Substitutions in a minibinder against a bacterial pyrophosphokinase

The target is 2-amino-4-hydroxy-6-hydroxymethyldihydropteridine pyrophosphokinase from an unclassified member of candidate division Zixibacteria.

Target sequence: MTPPGEASVAYIGLGSNLGDRKQNLKEAIKEIESSEATNLVSVSCLYLTEPVEVEEPQNDFLNAVIKIETTLKPEPLLHFLKEIEKRFGRGVDSHLKPRNLDLDILLYDDLILQTESLTIPHPRLSCREFVLAPLLELQPELQNPVDGKSLNSYYEKLKGQEKASLFEDENWWRG

Starting binder sequence: QMLEYEVRKSKDPNIFYAYFLQYDAYVLIDKDGNVVLRKNGKEYAKELYDIEFHKISAGEKIKIAMELLEKYKKLLQ

All structures and outcomes here come from computation, not from measurement.

Round 1. Does the binder variant R38E show enhanced predicted affinity over the starting design?

Result: No, greatly diminished. R38, on the binder's fourth strand, has no lasting contact with the target, yet the variant cannot be placed with confidence. Reversing the charge may disturb the binder's own fold or electrostatics, but the contacts offer no explanation.

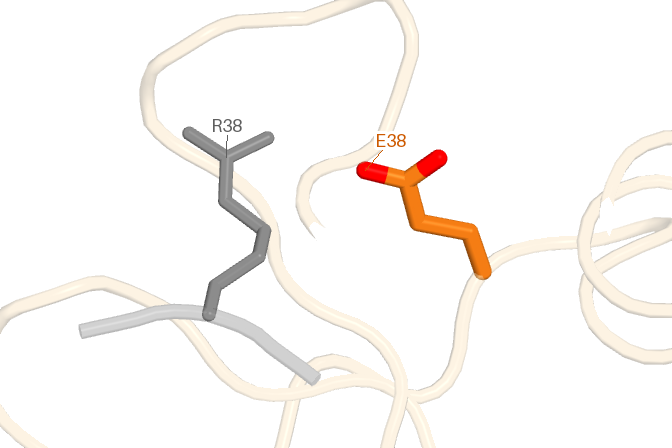
R38E overlaid on the earlier pose, with no target residue near enough to draw; close-ups show the old side chain in gray, the new in orange and target residues in blue. The close-ups each come from a single predicted structure, whose polar contacts are dashed; some don't hold up in repeat predictions, and the text doesn't count them.

Round 2. Is E4L predicted to weaken or strengthen binding?

Result: It weakens it. The binder's loop residue E4 rests against target T115 and E116 and hydrogen-bonds to the E116 backbone, despite the like charges. Leucine keeps the packing and reaches Q114, but cannot form that bond. Elsewhere, binder L21 settles against target T115 and binder E6 loses target L111. The hydrogen bond seems worth more than relief from repulsion.

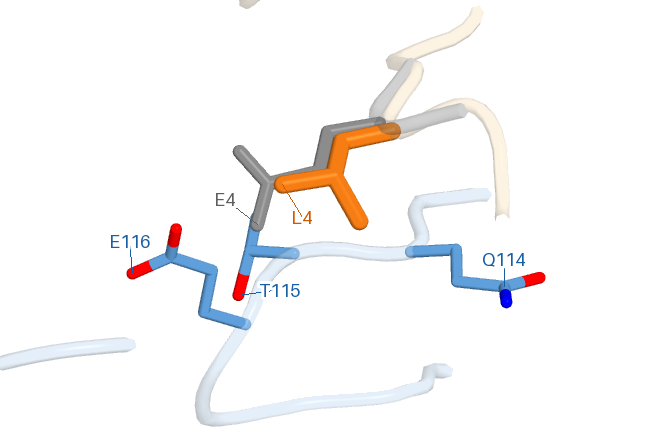
E4L beside target Q114, T115 and E116.

Round 3. What is the modelled binding outcome of E4W?

Result: A large reduction. No reliable binding arrangement emerges. Like leucine, tryptophan lacks the carboxylate that can accept a hydrogen bond from the backbone of target E116, and its bulk may add a poor fit.

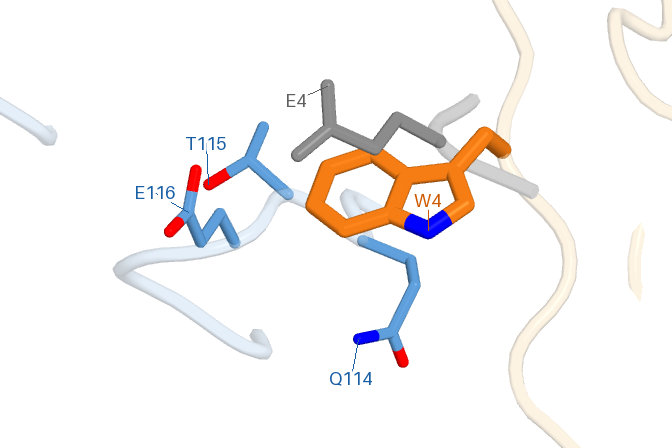
E4W overlaid on the earlier pose, with target Q114, T115 and E116.

Round 4. Following L21F, how does the binder's predicted binding compare with the best design so far, still the starting one?

Result: It is better, and L21F is carried forward. From a binder loop, L21 only grazes target T115, whereas phenylalanine lies against both L113 and T115. The larger ring probably covers nonpolar surface on the target strand that leucine scarcely reaches.

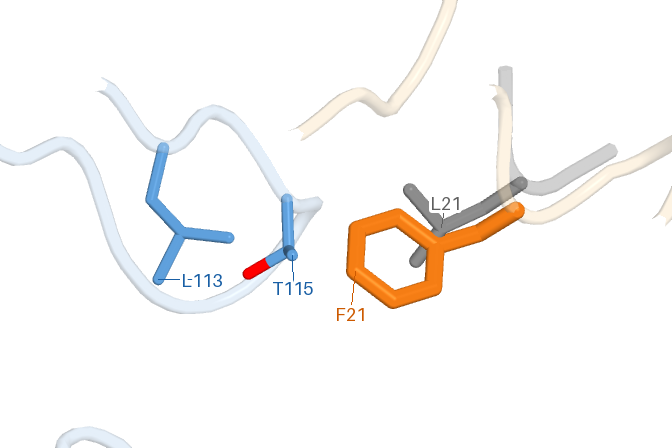
L21F beside target L113 and T115.

Round 5. If Y17K is introduced, does predicted binding go down?

Result: No, it goes up, and Y17K joins L21F. Neither tyrosine nor lysine at this position in the binder's second strand stays in touch with the target, so the contacts leave the gain unexplained.

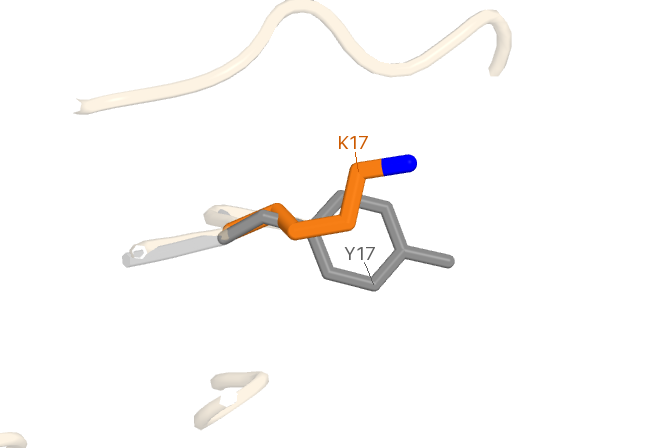
Y17K, with no target residue close enough to draw.

Round 6. With F21 and K17 in place, does R38E show enhanced predicted affinity over the best design so far?

Result: No, it is again greatly diminished. Position 38 stays clear of the target with either residue, and the only new contact, binder R8 against target L111, does not account for the loss. The same outcome in two backgrounds suggests a real indirect role for this position.

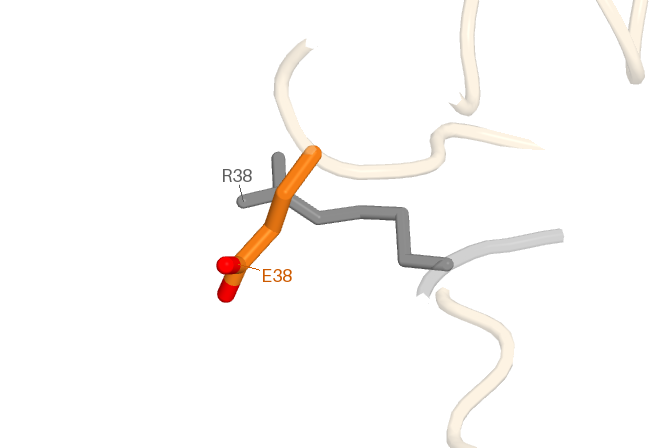
R38E with the old binder overlaid on the new pose and no target residue within drawing range.

Round 7. Is V36G expected to weaken or strengthen binding?

Result: Neither; it is steady, and V36 stays. This position shares the fourth strand with R38 and engages the target neither before nor after. Glycine generally destabilizes strands, but no cost shows here.

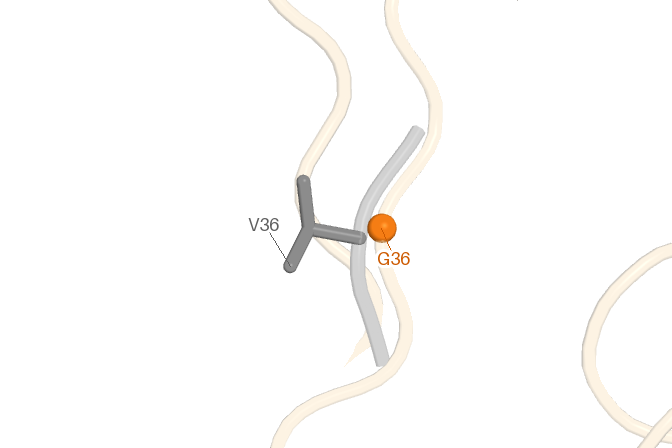
V36G, with no target residue near enough to show.

Round 8. What is the predicted binding outcome of E6R?

Result: A large reduction. E6, in the binder's first strand, lies across target L111 and L113, presumably using the nonpolar stem of its side chain. With arginine, the model finds no dependable placement. A long, positively charged side chain may suit this leucine patch poorly.

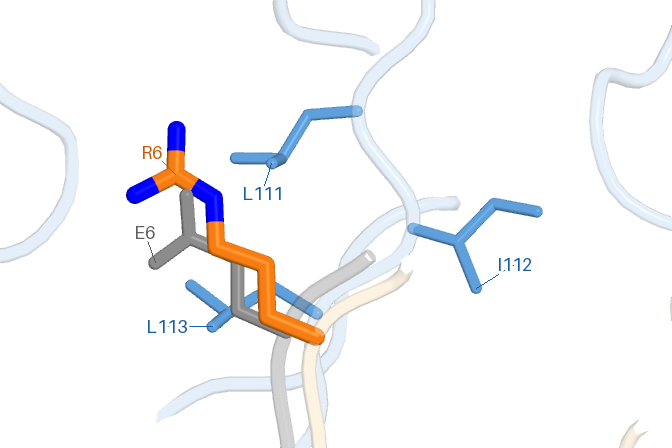
E6R beside target L111, I112 and L113.

Round 9. Following A58T, how does modelled binding compare with the best design so far?

Result: It is worse. A58, in the binder's first helix, nestles against target V146 and shares a backbone hydrogen bond with it. Threonine keeps the bond, but its packing shifts from V146 to I112. A branched, polar side chain probably fits less well here than a methyl group, and it is also less favorable in a helix.

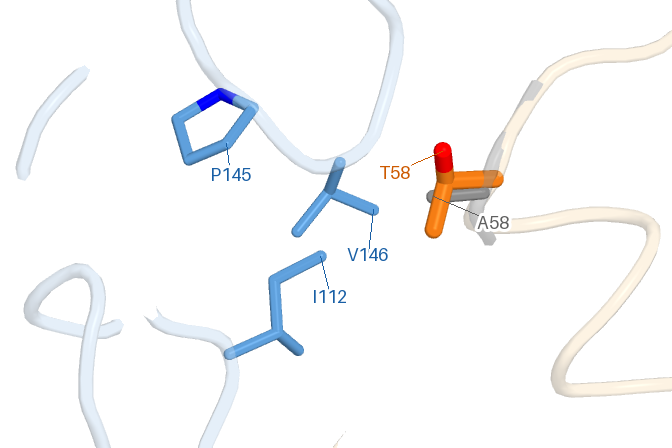
A58T among target I112, P145 and V146.

Round 10. If L3Y is introduced, does predicted binding go down?

Result: No, it holds steady, and L3 remains. Leucine and tyrosine in this binder loop both merely brush target Q114, so the ring seems to find little to work with.

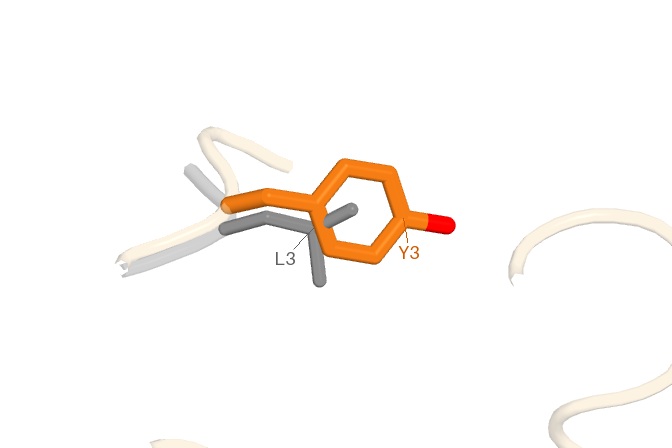
L3Y, with no target residue close enough to draw.

Round 11. Does the G59K variant show enhanced predicted affinity over the best design so far?

Result: No, comparable, so G59 stays. Lysine preserves this helix position's backbone hydrogen bond with target V146 and adds packing there. Binder R8 also meets target L111, while binder K9 trades its salt bridge with target D110 for simple contact. These gains and losses may offset each other.

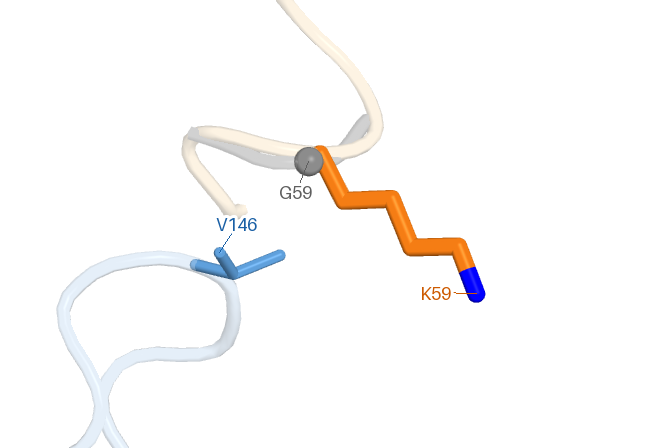
G59K beside target V146.

Round 12. Is Y5E predicted to weaken or strengthen binding?

Result: It weakens it sharply. Y5, in the binder's first strand, pairs backbone to backbone with target Q114 and leans its side chain against it. The glutamate variant yields no trustworthy complex. Replacing a strand-favoring ring with a negative charge may undermine that pairing.

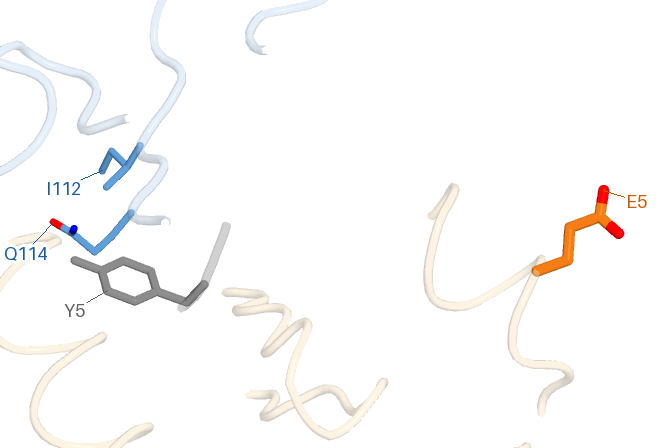
Y5E overlaid on the earlier pose, with target I112 and Q114.

Round 13. What is the computed binding outcome of Y5F?

Result: No meaningful shift, and Y5 is retained. Phenylalanine keeps the hydrogen bond and packing with target Q114 and also touches I112, while binder L3 gains a backbone hydrogen bond to Q114. Read alongside Y5E, this suggests that the ring matters and the hydroxyl is dispensable.

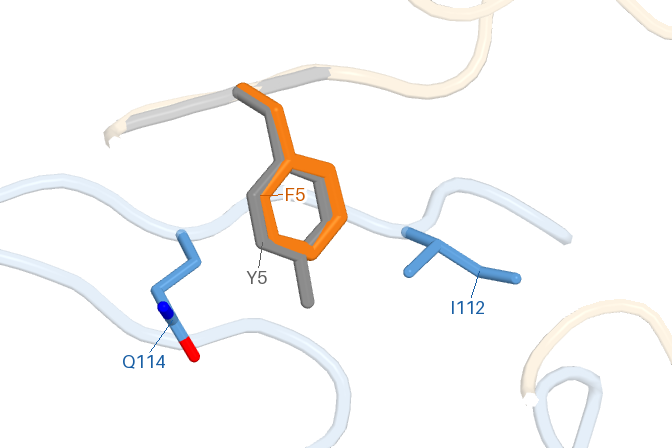
Y5F beside target I112 and Q114.

Round 14. Following M2K, E6M, L48P and S57T together, how does predicted binding compare with the best design so far?

Result: It is better, and all four substitutions are carried forward. M6 covers target L111 and L113 as E6 did, now with a nonpolar side chain. In the binder's loops, T57 rests against target D147 as serine did, and K2 has only a glancing contact with target Q114, where methionine packed. Position 48, in the fifth strand, remains away from the target. Binder K9 still touches target D110 but loses the salt bridge. Methionine is a plausible match for the leucines, though no single substitution can be credited.

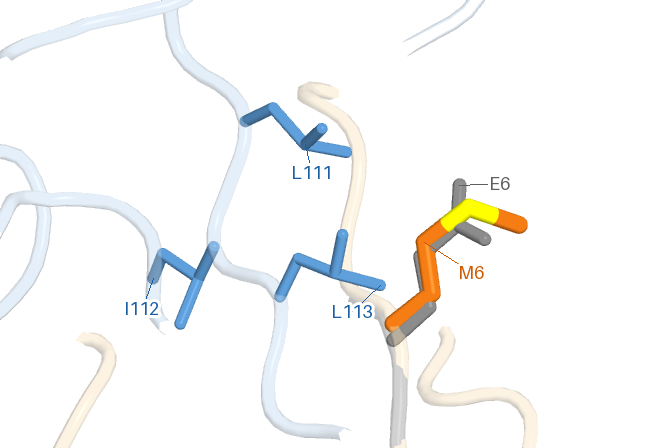
E6M beside target L111, I112 and L113.

Round 15. If L3F, Y5Q, M6K and F21Q are introduced together, does predicted binding go down?

Result: Yes, it drops steeply, and the binder has no convincing position on the target. Beyond altering the peripheral L3, the set removes the ring that lies on target Q114, puts a positive charge at L111 and L113, and swaps the ring over L113 and T115 for an amide. This echoes Y5E and E6R, but the blame cannot be apportioned.

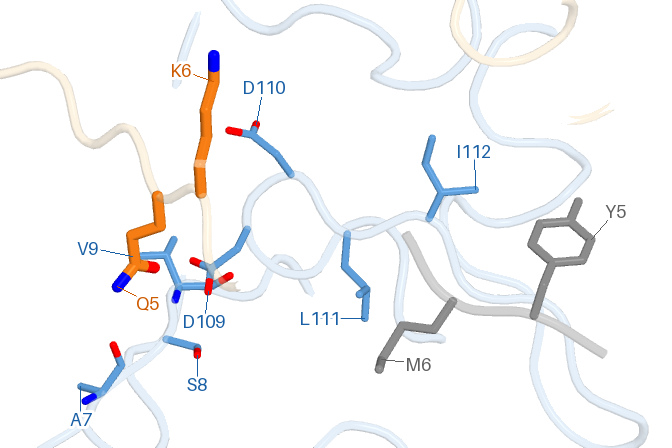
Y5Q and M6K overlaid on the earlier pose, with target residues including D109, D110, L111 and I112.

Round 16. Does the variant combining K2P, Y5F, M6E and F21L show enhanced predicted affinity over the best design so far?

Result: No, comparable, and none is adopted. P2 loses the faint contact with target Q114, F5 preserves the pairing there, and E6 still lies on target L111 and L113. L21 returns to skimming target T115. Since L21F helped by itself, other substitutions may compensate, though the contacts do not show how. Neither M6 nor F21 appears indispensable.

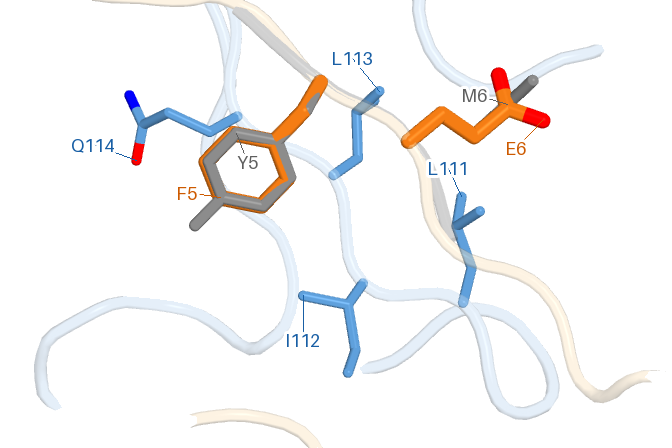
Y5F and M6E beside target L111, I112, L113 and Q114.

The best design overall comes from round 14 and carries M2K, E6M, Y17K, L21F, L48P and S57T. It is predicted to bind far better than the starting design, with a confidently modelled interface.

Final binder sequence: QKLEYMVRKSKDPNIFKAYFFQYDAYVLIDKDGNVVLRKNGKEYAKEPYDIEFHKITAGEKIKIAMELLEKYKKLLQ

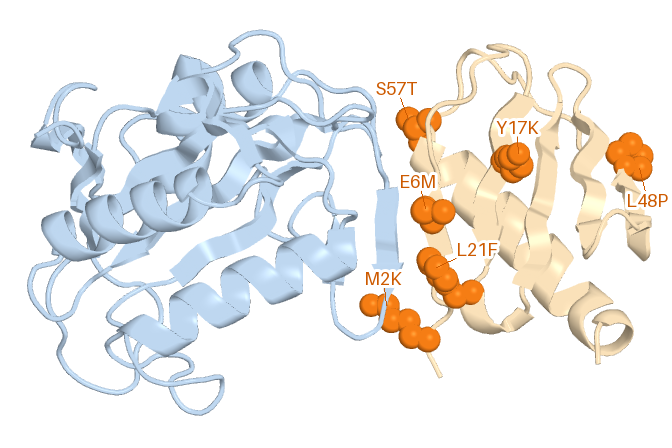
The whole final complex, with the target in pale blue, the binder in pale orange and side chains that differ from the start as orange spheres.

The predictions favor a binder that pairs a strand with the target's I112 to T115 strand, through backbone hydrogen bonds from binder positions 5 and 7 to target Q114 and I112. They favor an aromatic ring at 5, methionine or glutamate at 6 over target L111 and L113, and phenylalanine at 21 over target L113 and T115. Glutamate is preferred at 4, where it hydrogen-bonds to the backbone of target E116. Binder V7 and I62, never varied, supply nonpolar contact with target I112.

The binder's first helix provides a second anchor, with the backbones of 58 and 59 bonded to target V146 and T57 beside target D147. Alanine is favored at 58, while 59 accepts glycine or lysine. Away from the interface, the predictions prefer K17 and R38, for reasons the contacts do not reveal. They argue against leucine or tryptophan at 4, glutamate at 5 or 38, arginine at 6 and threonine at 58.